The target was a PH domain-containing protein from green plants, possibly just one domain of it, with this sequence: MASLWRAATTALTQTQTTQTDCDGVEFWSNPERTGWLMKQGEYIKTWRRRWFVLKQGKLFWFKDSTVTRESKPRGVIPVATCLTVKGAEDVLNKQHAFELSTRTETMYFIADSEKEKEDWINSIGRSIVQHSRSVTDSEIVDYDNKR

The starting design was a 64-residue minibinder: DNEEERIDRLYDRFQYMFREIERLIDSGKLSEEEKKRIEKFIEEIEKRMSKFFEEFEERLRQRQ

Computed backbone of the complex, before any changes:
């Protein structure tokens, strides 16, 4: 237990990785969609209001809406890693909720209105289609021929 | 203002720390007994941190 405490403390004091990989995406310019969403934390499950920017196959989020070239995202996810985006009101028992799923995790969001929820789902869904390739479609075709 | 931003960045650092600990759990280097102790410990910290951040947000709303 003492060594775990030291490892956790060291990781916390050494973690300066709020820096995210933008891959040269100019998130401050001509975004495909922007707006406020509540995002649930992965481990600390409280809800935080973040400014989201969808551009060039990446979904970025920031502390505030004044996004410039100098802004540093609080997080980013490549939509190519996402499998689905859909409503989550029943799962969360919260109005205007939606989810974005990868192979390993599901992220939850709450929009300000039903229209904003639907617009985000549609925009992210289109981006997933544009920037993703389905590995399972290729593998499914081959399985029945392996006799 | 500076306190709010500092605490908001602390939130992100805790999220990163928990992700790294989960990677350790999944690495296969820990016994089942060690995994269970760490998982219980993390669950308790997650509850305490969630309460802390909720109370902080409530205090900010009340200061308006």
């Amino acid at each position: 237990m003492a060594s775990l405490w030291r490892a956790a403390t060291t990781a916390l004091t050494q973690t300066q990785t709020t820096q995210t990989d933008c891959d040269g995406v100019e998130f401050w310019s001509n975004p495909e969609r922007t707006g406020w969403l509540m995002k649930q934390g992965e481990y600390i499950k409280t809800w935080r209001r973040r400014w989201f920017v969808l551009k060039q196959g990446k979904l970025f989020w920031f502390k505030d809406s004044t996004v410039t070239r100098e802004s540093k995202p609080r997080g980013v996810i490549p939509v190519a890693t996402c499998l689905t985006v859909k409503g989550a009101e029943d799962v969360l028992n919260k109005q205007h909720a939606f989810e974005l799923s990868t192979r390993t995790e599901t992220m939850y969001f709450i929009a300000d209105s039903e229209k904003e929820k639907e617009d985000w789902i549609n925009s992210i869904g289109r981006s997933i289609v544009q920037h993703s390739r389905s590995v399972t479609d290729s593998e499914i075709v081959d399985y029945d021929n392996k006799r | 203002d500076n306190e709010e931003e500092r605490i908001d960045r602390l939130y992100d650092r805790f999220q990163y720390m928990f992700r790294e600990i989960e990677r350790l759990i999944d690495s296969g280097k820990l016994s089942e007994e060690e995994k269970k102790r760490i998982e219980k410990f993390i669950e308790e910290i997650e509850k305490r941190m969630s309460k802390f951040f909720e109370e902080f947000e409530e205090r900010l709303r009340q200061r308006q």

The site centred on a target loop running from Gly41 to Thr46, which offered exposed backbone and the side chains of Tyr43 and Ile44 to the binder's two helices. It also took in a basic patch of Arg48, Arg50, Lys63 and Arg74, and a nonpolar face of the target's N-terminal helix, including Leu4, Trp5, Ala8 and Leu12. All structures and binding effects described here were predicted by a model, and none is an experimental finding.

The first mutant carried I7F, in the binder's first helix, where Ile7 had no steady contact with the target. Predicted binding was reduced, and the mutant could not be placed on the target with confidence. The ring may have been too bulky, though the contacts gave no explanation.

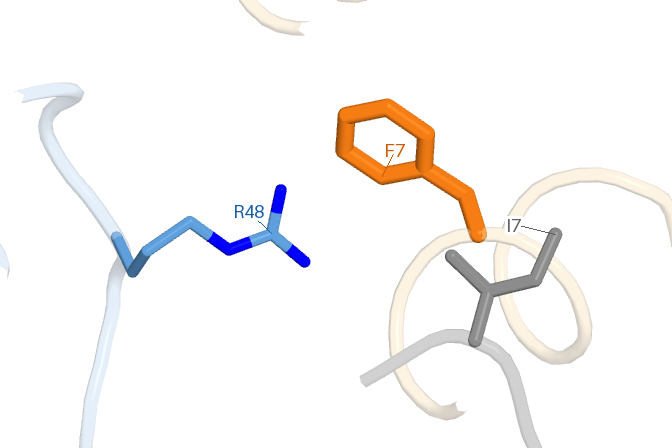
The I7F mutation near target Arg48, with the old side chain in gray, the new one in orange and the target's residues in blue. In every panel, a dashed line is a polar contact in that particular model; the discussion ignores those that don't recur across predictions.

E54K reversed a charge on the second helix, where Glu54 rested against target Thr46. It reduced predicted binding and left no reliable model of the complex. A lysine was perhaps unwelcome so near the target's basic residues.

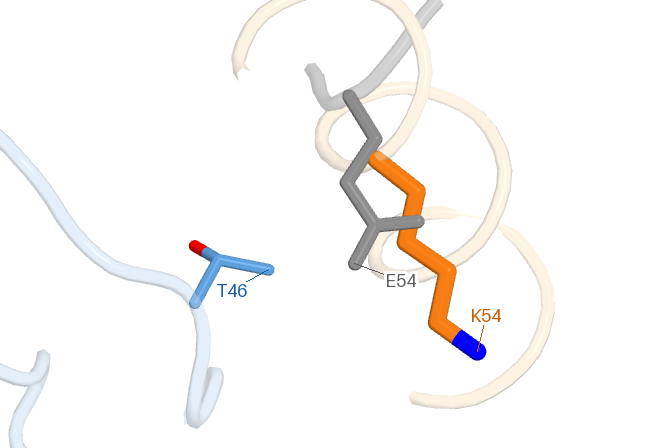
E54K beside target Thr46.

Binder Asp12 formed salt bridges with target Arg50 and Arg74, and D12E lengthened it by a methylene. Predicted binding was reduced, with no well-defined binding mode. Since the charge was kept, these arginines probably needed the carboxylate at the shorter reach of aspartate.

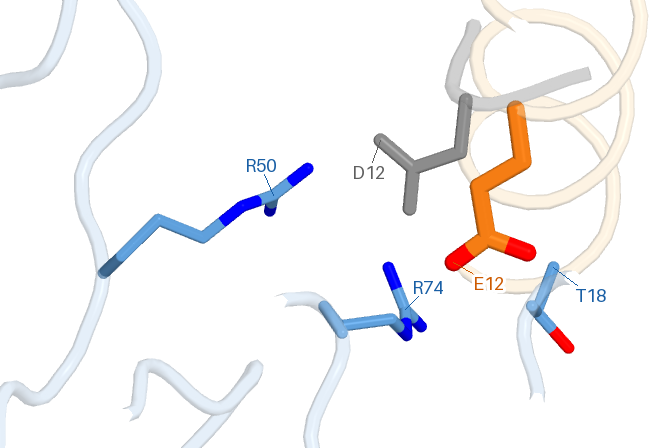
D12E overlaid on the earlier design's pose, with target Thr18, Arg50 and Arg74.

R6A trimmed a first-helix arginine that made no lasting contact with the target. Predicted binding was essentially unchanged. The alanine made no contact either, and although binder Glu5 gained a salt bridge to target Arg74, the starting design remained the incumbent, the best design so far.

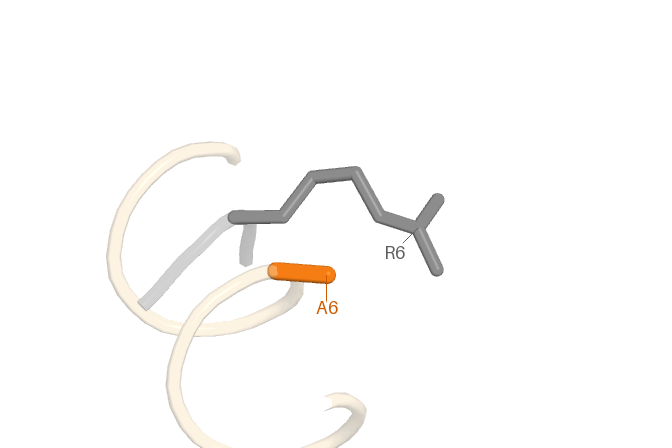
R6A, with no target residue near enough to be drawn.

D8Q neutralised binder Asp8, which paired with target Arg48, Arg50 and Arg74 and lay against Lys63. The result was reduced predicted binding and an uncertain placement. An amide can still form hydrogen bonds, but it probably could not replace a compact negative charge amid so many cations.

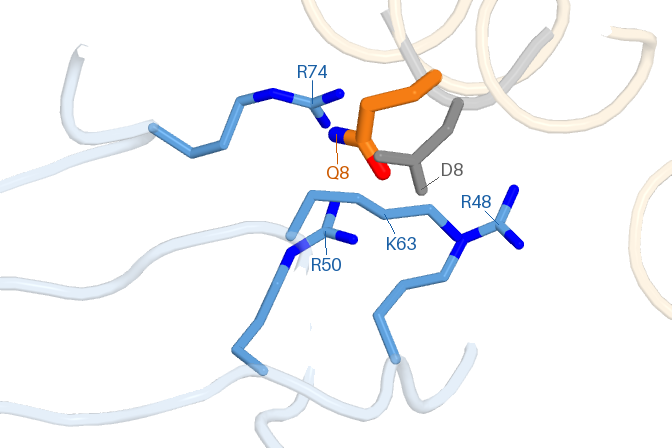
D8Q overlaid on the earlier design's pose, among target Arg48, Arg50, Lys63 and Arg74.

In Y16R, arginine replaced a first-helix tyrosine that only grazed target Thr17. Predicted binding was reduced, and no convincing complex emerged. So faint a contact hardly explained this, though the ring may have helped cover the target's N-terminal helix.

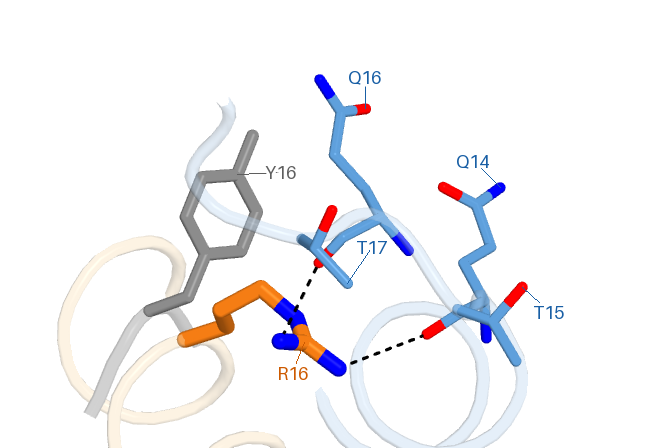
Y16R alongside target Gln14, Thr15, Gln16 and Thr17.

Phe53, on the binder's second helix, packed against target Ile44, and F53W enlarged its ring. This reduced predicted binding. The binder's position became uncertain, plausibly because the indole did not fit the space beside the loop.

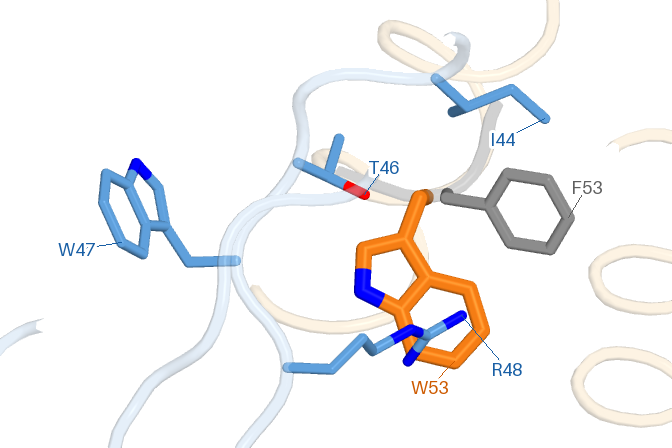
F53W overlaid on the earlier design's pose, with target Ile44, Thr46, Trp47 and Arg48.

R19Q altered a first-helix arginine that formed a salt bridge with target Glu42 and leaned on Tyr43. Predicted binding was reduced, and the complex could not be modelled reliably. Losing the charge complementary to Glu42 was a likely cause.

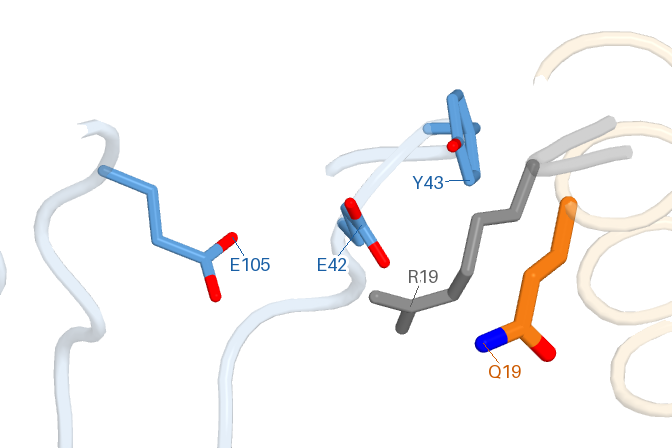
R19Q with target Glu42, Tyr43 and Glu105.

I21E put an acid in place of binder Ile21, which brushed target Ala8. The mutant showed reduced predicted binding and found no settled position. A carboxylate would presumably be costly to desolvate against this nonpolar helix face. The incumbent was still the starting design.

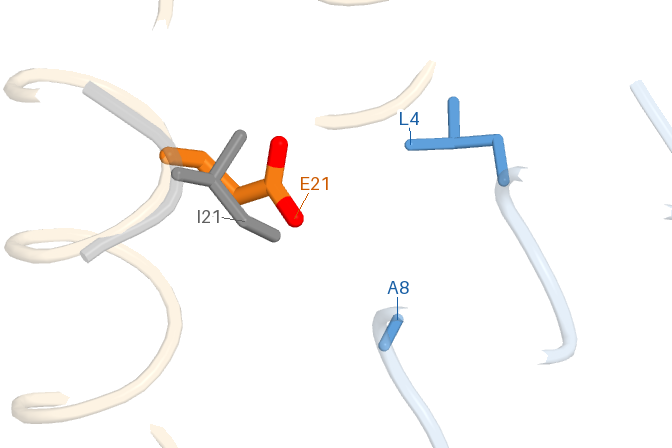
I21E overlaid on the earlier design's pose, facing target Leu4 and Ala8.

E57D shortened a second-helix glutamate that formed a salt bridge with target Arg48. Predicted binding was improved, and this mutant became the incumbent. Asp57 kept the bridge, perhaps with less flexibility to lose in making it. Binder Glu5 also paired with target Arg74, but the same pairing had brought no benefit in R6A.

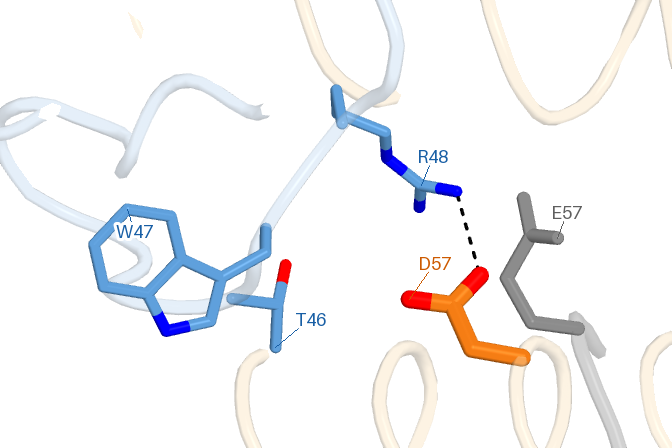
E57D with target Thr46, Trp47 and Arg48.

On that background, E46Q removed the charge from a second-helix glutamate lying against target Tyr43. It improved predicted binding and was carried forward. Gln46 made a hydrogen bond to the Tyr43 backbone, a likely source of the gain, since an amide can donate where a carboxylate cannot. Elsewhere, binder Asp12 settled against target Arg74, while binder Gln15 lost its packing with Tyr43.

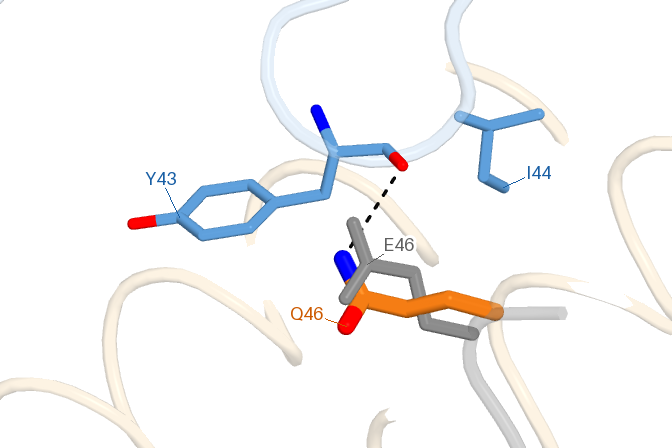
E46Q next to target Tyr43 and Ile44.

Binder Arg9 sat close to the like charge of target Arg74, and R9E made it acidic. Predicted binding was reduced, so the mutation was dropped. Glu9 did form a salt bridge with Arg74, and binder Glu5 and Gln15 gained packing against target Lys63 and Tyr43, respectively, so the contacts did not explain the loss. Possibly another acid beside binder Asp8 and Asp12 competed for the same arginine.

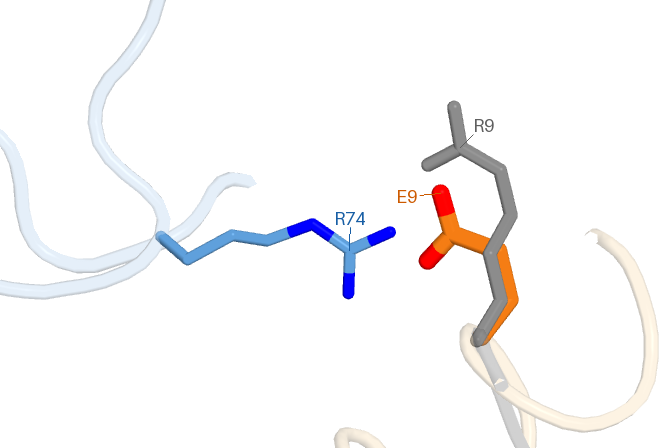
R9E opposite target Arg74.

S50T added a methyl group to a second-helix serine in glancing contact with target Ile44, Lys45 and Thr46. Predicted binding was improved, giving a new incumbent. Thr50 touched the same residues just as lightly, while binder Arg13 came to rest on target Thr15 and binder Glu54 lost contact with Thr46. A small shift in how the binder sat may have mattered, but the local contacts showed no cause.

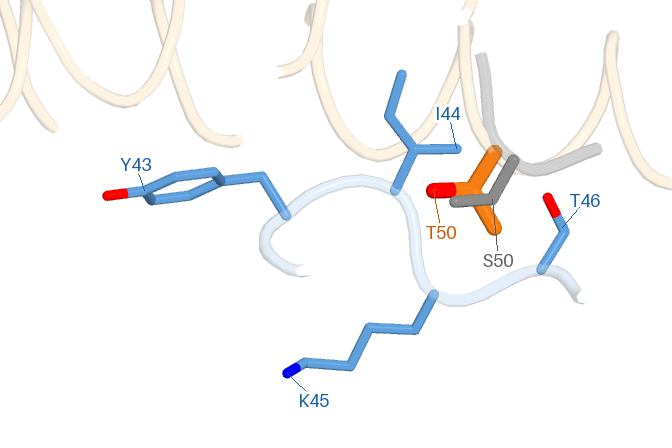
S50T beside target Tyr43, Ile44, Lys45 and Thr46.

R19D placed an acid where binder Arg19 paired with target Glu42 and lay against Tyr43. Predicted binding was greatly reduced. Asp19 still touched Tyr43 and hydrogen-bonded to it, but now faced the like charge of Glu42. Packing was also lost between binder Asp8, Arg13 and Gln15 and target Lys63, Thr15 and Gly41, respectively. Together with R19Q, this suggested that the positive charge mattered, and that repulsion here could disturb distant parts of the interface.

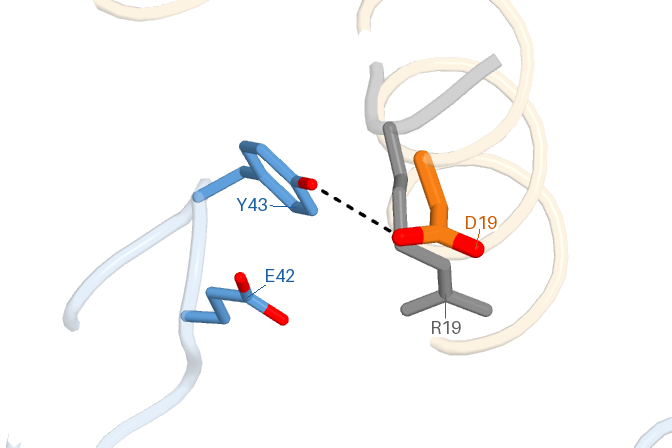
R19D with target Glu42 and Tyr43.

F53M exchanged the binder ring resting on target Ile44 for a flexible nonpolar chain. It left predicted binding about the same, and the incumbent stood. Met53 reached both Ile44 and Thr46, while binder Asp12 lost its packing against target Arg74. The position seemed to accept a hydrophobic side chain of moderate size, though not the bulk of tryptophan.

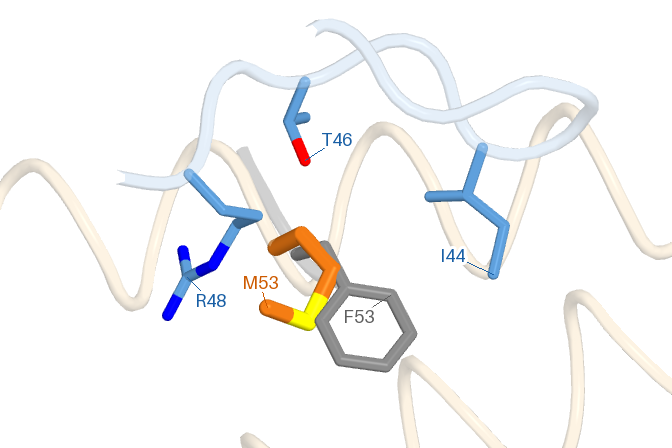
F53M with target Ile44, Thr46 and Arg48.

E22Q neutralised binder Glu22, which hydrogen-bonded to and packed against target Tyr43 while sitting near the acidic Glu42. Predicted binding was effectively unchanged, and the mutation was not kept. Gln22 only skimmed Tyr43, so any relief from repulsion may have been offset by the weaker contact.

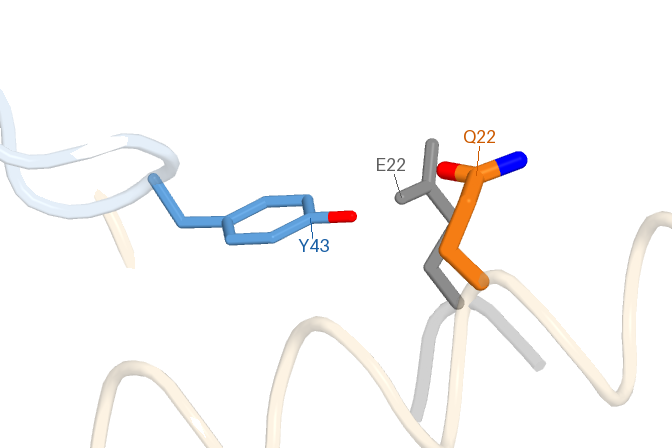
E22Q beside target Tyr43.

The best design combined E57D, E46Q and S50T, and its predicted binding was greatly improved over the start, with a confidently modelled interface. Its sequence was: DNEEERIDRLYDRFQYMFREIERLIDSGKLSEEEKKRIEKFIEEIQKRMTKFFEEFDERLRQRQ

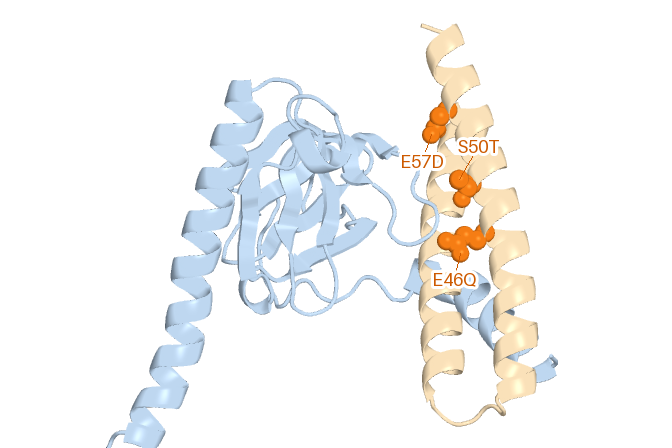
The whole final complex, with the target in pale blue, the binder in pale orange and the side chains that differ from the start as orange spheres.

The predictions favored a binder that enclosed the target's Tyr43 and Ile44 and satisfied the backbone around them. Binder Tyr11, Phe14, Phe18, Met49 and Phe53 supplied the packing, while Tyr11, Gln15 and Gln46 supplied hydrogen bonds to that backbone. Binder Tyr16, Met17, Ile21, Ile38 and Phe41 covered the target's N-terminal helix. Many of these positions were never mutated, so their roles rested on the modelled structure alone. Near the loop, the binder did best with an amide at 46, threonine at 50 and phenylalanine or methionine at 53.

For charge, the predictions favored short acids at binder positions 8, 12 and 57 against the target's arginines, and arginine at 19 opposite target Glu42. They disfavored neutralising 8 or 19, lengthening 12, adding bulk at 7 or 53, and placing arginine at 16, glutamate at 21 or lysine at 54, with an acid at 19 especially costly. They also disfavored glutamate at 9, where a new salt bridge came with weaker predicted binding.